Antibody Fv edits against a DUF695 domain-containing protein

The starting design was an antibody Fv, with a heavy chain (HC) and a light chain (LC), set against a DUF695 domain-containing protein from unclassified Pelagibacteraceae. All structures and binding outcomes here were model predictions, and experiments might show something different.

Target sequence: MNFVGTTTYEGTKKDADELYSMFKDDLAKCTSSFEWAHIREGKMIFIANVTDEEKFYALFEDQRSKDWNAKFNAKDEAWKLEKIM

Starting design: VH: DVQLQESGPSLVKPSQTLSLTCSVTGDVSSLDYLSWIRKFPGNRLEYMGYVTYDGKTFYNPSLKSRISITRDTSKNQYYLDLNSVTTEDTATYYCANLKNGYWGQGTLVTVSA VL: DIVLTQSPATLSVTPGNSVSLSCRASQSLLILLHWYQQKSHESPRLLIKYFKFRASGIPSRFRGRGRGTRFRLSINSVETEDFGMYFCQQSKNVNVTFGGGTKLEIK

The two are predicted to dock like this:
């Protein structure tokens, strides 16, 4: 795993499920592993092994991402991971 | 590859509607949306808005109801209409696909009495 | 709106020397910052996508770095063809914005 990120949003867990559904296939094209979970209503986390970083970044400006983010006032954070074991 | 080319009048009178066409050739299937951008004298770039393949639009709030961006899928053409122009709308107008970095050559439109 | 502030406004350089151009954002862009070159009488040319990825056909002397609110474009060993305007552009918001530009000119 080389990336981790969180999204805080003004919505429900169902709204986050829909976001993942919209991008599931796109994520498969640029990651070898993508896992995500609800932290709570209004916050979710992902951890991924990104294999095509440029394609992965492009998803954050995808029209569907922009629309979802505007609708739910989303705030994203992400970190690169260094494996230590 | 995709080629973009702007066409339309180079001179428009104040209060009239500025109307431009963007013609798209080449692999047009690679365009998910088309944007209009203008460059004012003094090198300031302003994003005007976009239209998506399925017809959704966004307009810069600074242009409010003066702007309309449309498309004709049968002709591979995109259109910009800017109503009630003033001399402050004098600029070089570009159509572009920002995702892929495709830009037209630009067309200078002067708004003058 | 996200305001992008580029500095310096003008940068004079002798060909062969290296330069660095700055773009500062009024809020975090994450990685959604792009760089363009525009020469006189030409359309903008995409140089760098997502702060660091060179567009197709862009020479390796162009290099981007940064994240968040601070981004830089480096040009190693400037060539005469590199003179012109350079703009940063953010795509984080639906309302795309551009920086005011840096003019790269011969010293």

Numbering runs sequentially along each chain. Binder residues carry HC or LC, and unprefixed residues belong to the target.

The LC made most of the contacts, chiefly with a helical stretch of the target. In CDR-L1, LC I31 rested on Y57, LC L32 on F60 and E61, and LC L30 on the strand residue D76. In CDR-L2, LC Y50 lay across E54, Y57, A58 and E61, hydrogen bonding to the last. LC F53 covered E53, E54 and Y57, while LC K52 formed a salt bridge with E53 but sat near the like-charged K80. In CDR-L3, LC S91 hydrogen bonded to E61 and, through the backbone, to K66, against which LC V94 packed. HC Y50, in CDR-H2, packed against Q63 and hydrogen bonded to it. Each mutant was compared with the parent, meaning the best design up to that point.

With HC Y33Q, in CDR-H1, binding to the target held steady, per the model. The tyrosine had made no stable contact, and the glutamine only grazed Q63. Packing of LC L30 on D76 and LC S91 on E61 dropped out without an evident cost. The parent stayed as it was.

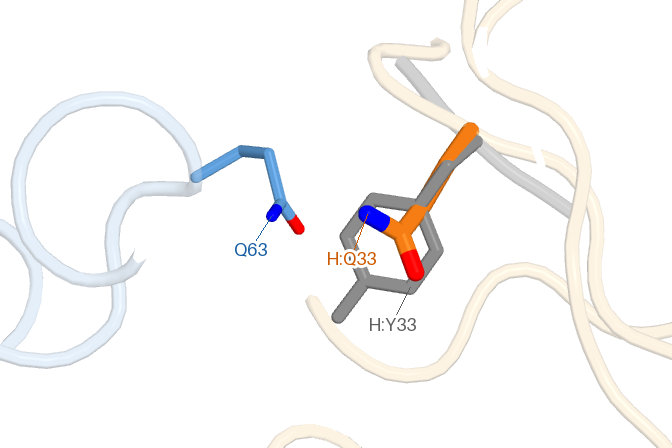
HC Y33Q beside target Q63, with the old side chain in gray, the new one in orange and the target in blue. Each close-up shows one of several predicted models, with close polar atoms joined by dashes; the text follows the consensus of the predictions, so the two can differ.

With LC L30R, L32F and S91A in place, the binder was predicted to underperform the parent. The arginine only brushed D76, the phenylalanine lost the leucine's hold on F60 and E61, and the alanine still touched E61 but made neither of the serine's hydrogen bonds. Elsewhere, HC T52 reached Q63 and HC K99 paired with D62, though HC D32 also approached that acid. Thinner LC packing may have been the cost, but no one edit could be blamed. The set was dropped.

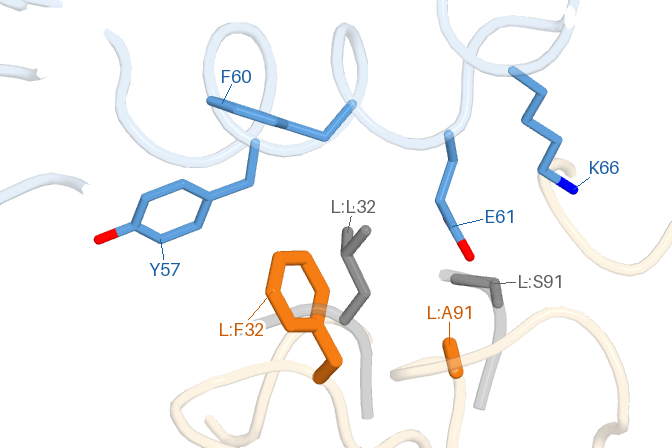
LC L32F and S91A with target Y57, F60, E61 and K66.

When LC L30I, L32Y and Y50N were combined, predicted binding went down sharply. The model could not place the binder with confidence, so there were no new contacts to read. All three original residues had touched the target, and asparagine seemed too small to replace the broad ring of LC Y50, though that was only an inference. None of the edits was kept.

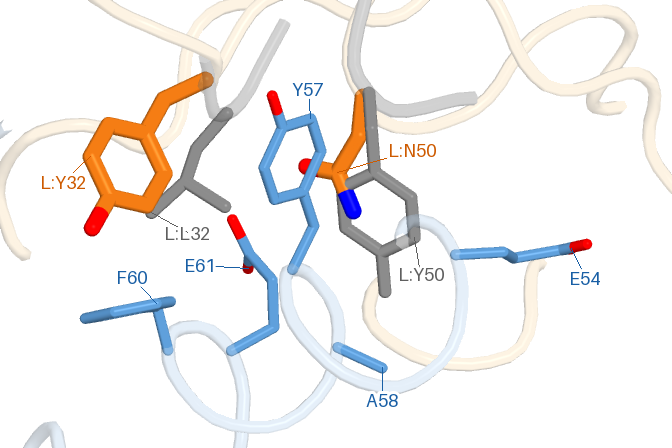
LC Y50N and L32Y with target E54, Y57, A58, F60 and E61.

Taken on its own, LC N93W in CDR-L3 appeared binding-neutral in the model. The asparagine had skimmed K66, and the tryptophan made a backbone hydrogen bond to it, which needs no indole ring. Packing was lost between HC Y50 and Q63, LC L30 and D76, and LC S91 and E61, perhaps cancelling any gain. The parent was retained.

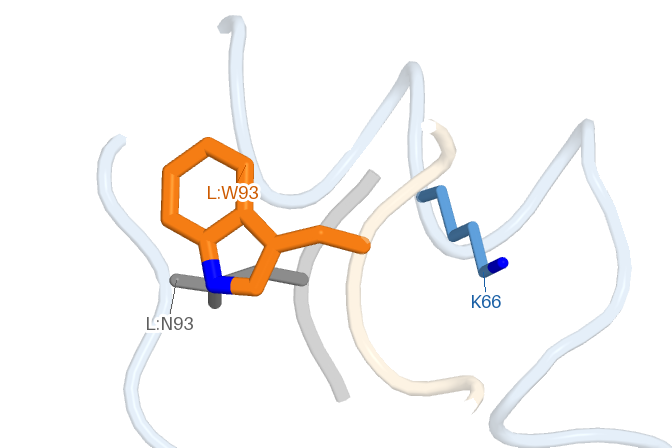
LC N93W beside target K66.

The predicted interaction between the target and the LC I31F mutant benefited. Isoleucine had reached only Y57, whereas phenylalanine packed against both Y57 and F60. Neighboring LC L30 also moved from D76 onto F60 and E77. A larger, flat hydrophobic side chain plausibly covered this aromatic patch more completely. This mutant became the parent.

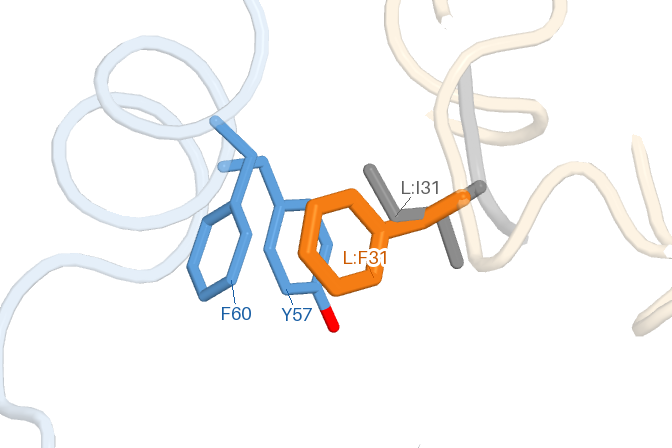
LC I31F with target Y57 and F60.

With LC F31S, at the same position, modelled binding dropped. Serine still touched Y57 but not F60. LC L30 slipped from F60 back to D76, and LC L32 let go of E61. New contacts from HC T52 to Q63 and HC K56 to D67 did not make up the difference, suggesting that a small polar residue left too much of the aromatic patch bare. The phenylalanine stayed.

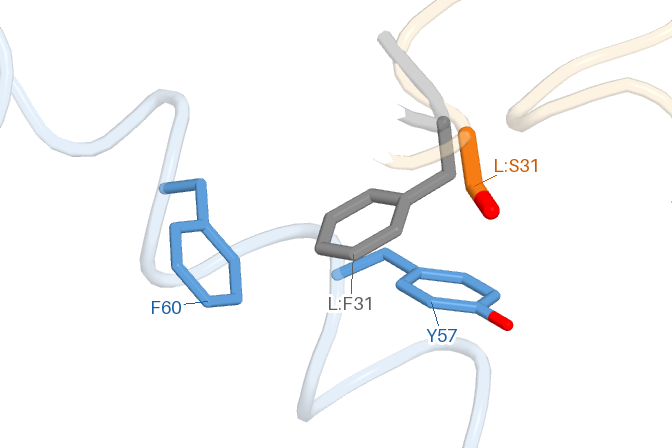
LC F31S with target Y57 and F60.

Carrying HC V28T with LC N93Q and N95P, the binder fell far short of the parent in the prediction. Of the old residues, only LC N93 had even grazed the target, at K66, and none of the new ones made a stable contact. LC V94 lost its packing on K66, while LC L30 picked up D76. Proline restricts the backbone and may have reshaped CDR-L3, but the contacts alone did not explain so large a fall. The set was discarded.

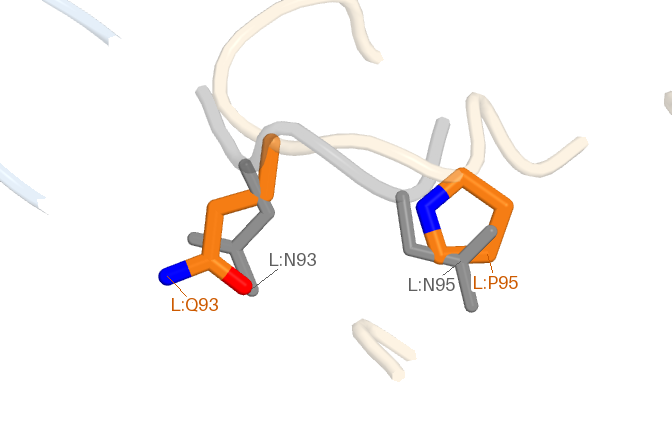
LC N93Q and N95P, with no target residue near enough to draw.

Under LC L30F, L32F and Y50F, computed binding went down. LC F30 lay on D76 and E77, leaving F60, while LC F32 kept the leucine's contacts with F60 and E61. Lacking a hydroxyl, LC F50 lost the hydrogen bond to E61, and it no longer touched E54. HC Y50 also came off Q63, although HC T52 reached Q63, HC K56 reached D67 and LC K49 reached E54. The missing tyrosine hydrogen bonds were plausible costs, but neither was isolated. The parent stood.

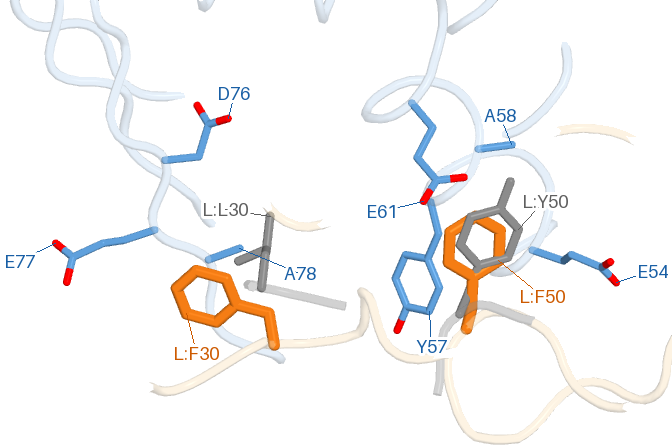
LC Y50F and L30F with target E54, Y57, A58, E61, D76, E77 and A78.

Taken together, LC L30F, H34Y and Y50A appeared to strongly disfavor binding in the model. LC F30 kept F60 and E77 and added A78. LC Y34 packed and hydrogen bonded against E61, which the histidine had only brushed, while LC S91 stopped packing there. LC A50, however, retained only Y57, giving up E54, A58 and E61. As both edited CDR-L1 residues gained contacts, removal of the LC Y50 ring was the likeliest cause. The edits were not kept.

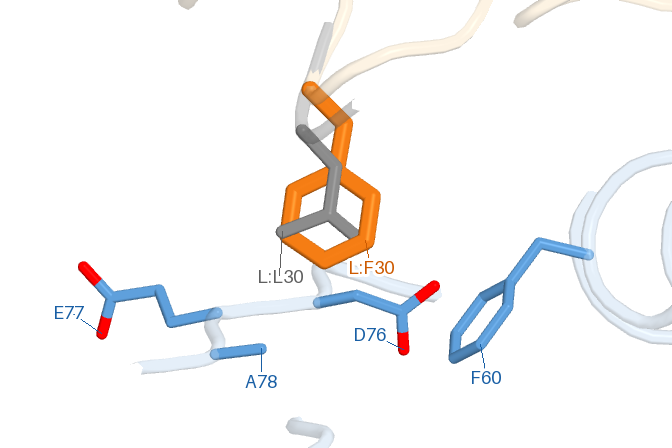
LC L30F with target F60, D76, E77 and A78.

The modelled interaction between the target and the LC V94E mutant suffered. Valine had packed on K66, and glutamate found no steady partner, despite the chance of a salt bridge to that lysine. LC S91 also lost its packing on E61, while HC K56 paired with D67. Trading a packed side chain for an unpartnered charge probably explained the decline. The parent was unchanged.

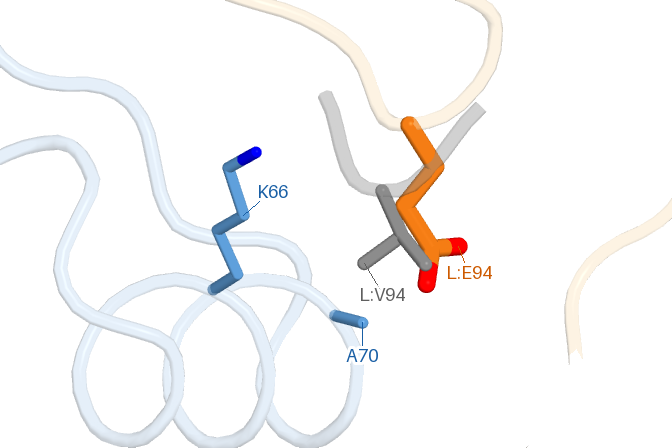
LC V94E with target K66 and A70.

With LC S91G, binding to the target rose, per the model. The serine's packing and hydrogen bond at E61 disappeared, as did the contact of LC L32 with E61, and the glycine made a backbone hydrogen bond to K66. Glycine's flexibility and lack of bulk may have let CDR-L3 settle more comfortably, since the contacts themselves showed no obvious net gain. This mutant became the parent.

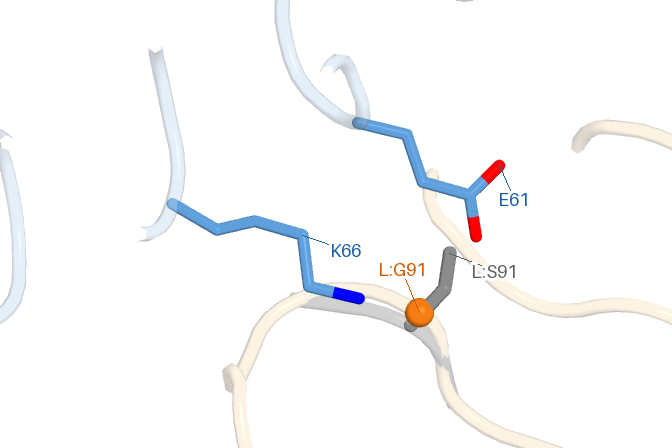
LC S91G with target E61 and K66.

With LC L30R in place, this time alone, the binder was predicted to underperform the parent. Arginine packed on D76 and formed a salt bridge with it, but gave up the leucine's contacts with F60 and E77. Surface salt bridges compete with water, and this one was probably worth less than the hydrophobic packing it replaced. The leucine stayed.

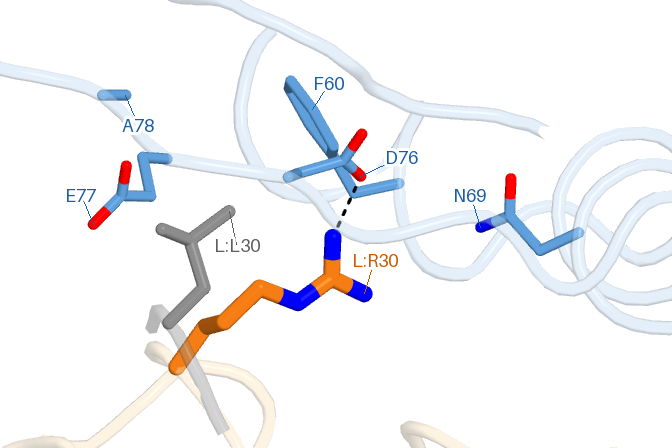
LC L30R with target F60, N69, D76, E77 and A78.

When HC Y33Q and Y53K were combined with LC V94D, predicted binding went up. HC Q33 hydrogen bonded to Q63, which the tyrosine had only skimmed. LC D94 exchanged the valine's packing on K66 for a hydrogen bond to Q63 as well, despite lying near the like-charged D67. Neither residue at HC 53, in CDR-H2, had a stable contact. Unlike the earlier glutamate, the shorter aspartate found a partner, and the bonding around Q63 plausibly drove the gain. Credit could not be divided, however, and HC Y33Q alone had been neutral in the starting design. All three edits were carried forward.

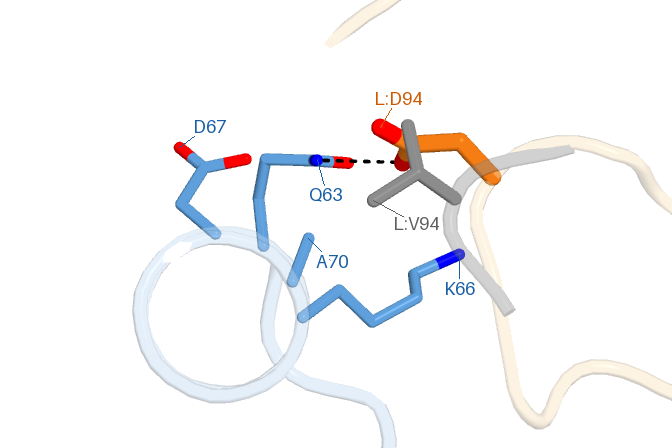
LC V94D with target Q63, K66, D67 and A70.

As a group, HC S30R, L31I and L34W appeared binding-neutral in the model. These CDR-H1 positions made no lasting contact with the target before or after, which was consistent with their tolerating added charge and bulk. The parent was kept.

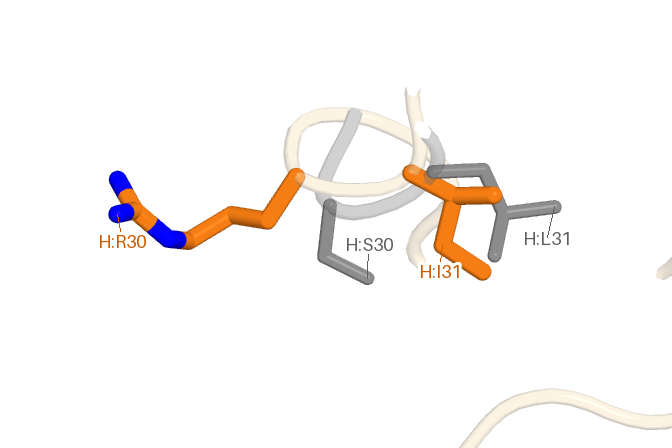
HC S30R and L31I, with no target residue near enough to draw.

The computed interaction suffered in the mutant combining HC K56M with LC F31M and K92S. The neutral methionine in CDR-H2 lost the lysine's salt bridge to D67, and LC S92 lost faint contacts with E61 and K66. LC M31 still packed on Y57 and F60, while LC L30 gained D76 and LC F51 gained Y57. The broken salt bridge was a reasonable suspect, though flexible methionine may also have filled the aromatic patch less well than a ring. The set was dropped.

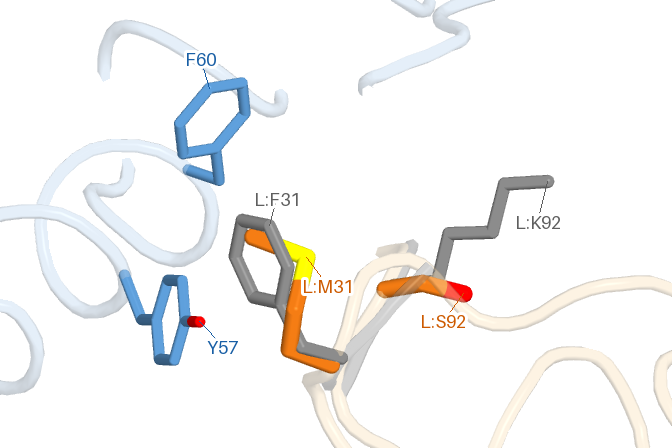
LC F31M and K92S with target Y57 and F60.

With HC Y50L, binding to the target dropped, per the model. Leucine could not reproduce the tyrosine's hydrogen bond to Q63 and made only glancing contact. HC Q33 lost its bond to Q63 too, and new contacts with K66 from LC N93 and LC D94 did not compensate. The tyrosine seemed to help organize the polar groups around Q63, and it was retained.

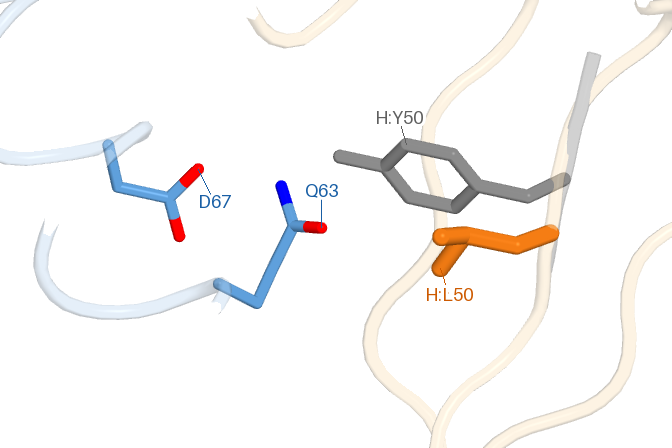
HC Y50L with target Q63 and D67.

The best design overall carried HC Y33Q and Y53K with LC I31F, S91G and V94D. It was predicted to bind far better than the starting design, with a confidently modelled interface.

Final design: VH: DVQLQESGPSLVKPSQTLSLTCSVTGDVSSLDQLSWIRKFPGNRLEYMGYVTKDGKTFYNPSLKSRISITRDTSKNQYYLDLNSVTTEDTATYYCANLKNGYWGQGTLVTVSA VL: DIVLTQSPATLSVTPGNSVSLSCRASQSLLFLLHWYQQKSHESPRLLIKYFKFRASGIPSRFRGRGRGTRFRLSINSVETEDFGMYFCQQGKNDNVTFGGGTKLEIK

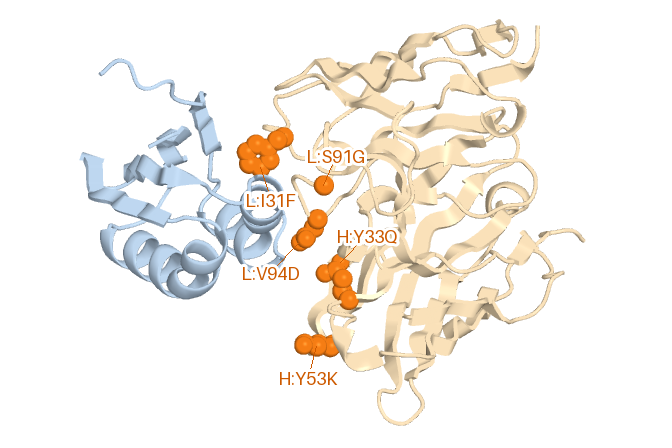
The whole final complex, with the target in pale blue, the binder in pale orange and side chains that differ from the start as orange spheres.

The predictions favored hydrophobic cover over target Y57 and F60, supplied by an aromatic ring at LC 31 flanked by leucines at LC 30 and 32. They favored tyrosine at LC 50, spanning the helix and hydrogen bonding to E61, and every mutant that replaced it fared worse, though always alongside other edits. In the final model, LC H34 also bonded to E61, and LC F53 covered E53, E54 and Y57. Target Q63 was best served by hydrogen-bonding side chains, namely HC Y50, HC Q33 and LC D94. Lysines at LC 52, LC 49 and HC 56 paired with E53, E54 and D67, respectively, and glycine was preferred to serine at LC 91.

The predictions argued against a small polar residue at LC 31, an arginine at LC 30 that trades F60 for D76, an unpartnered glutamate at LC 94, and a nonpolar leucine at HC 50. Proline at LC 95 remained suspect but was never tested alone. On this target, a new salt bridge or hydrogen bond did not by itself mean better predicted binding, especially when existing packing was lost with it.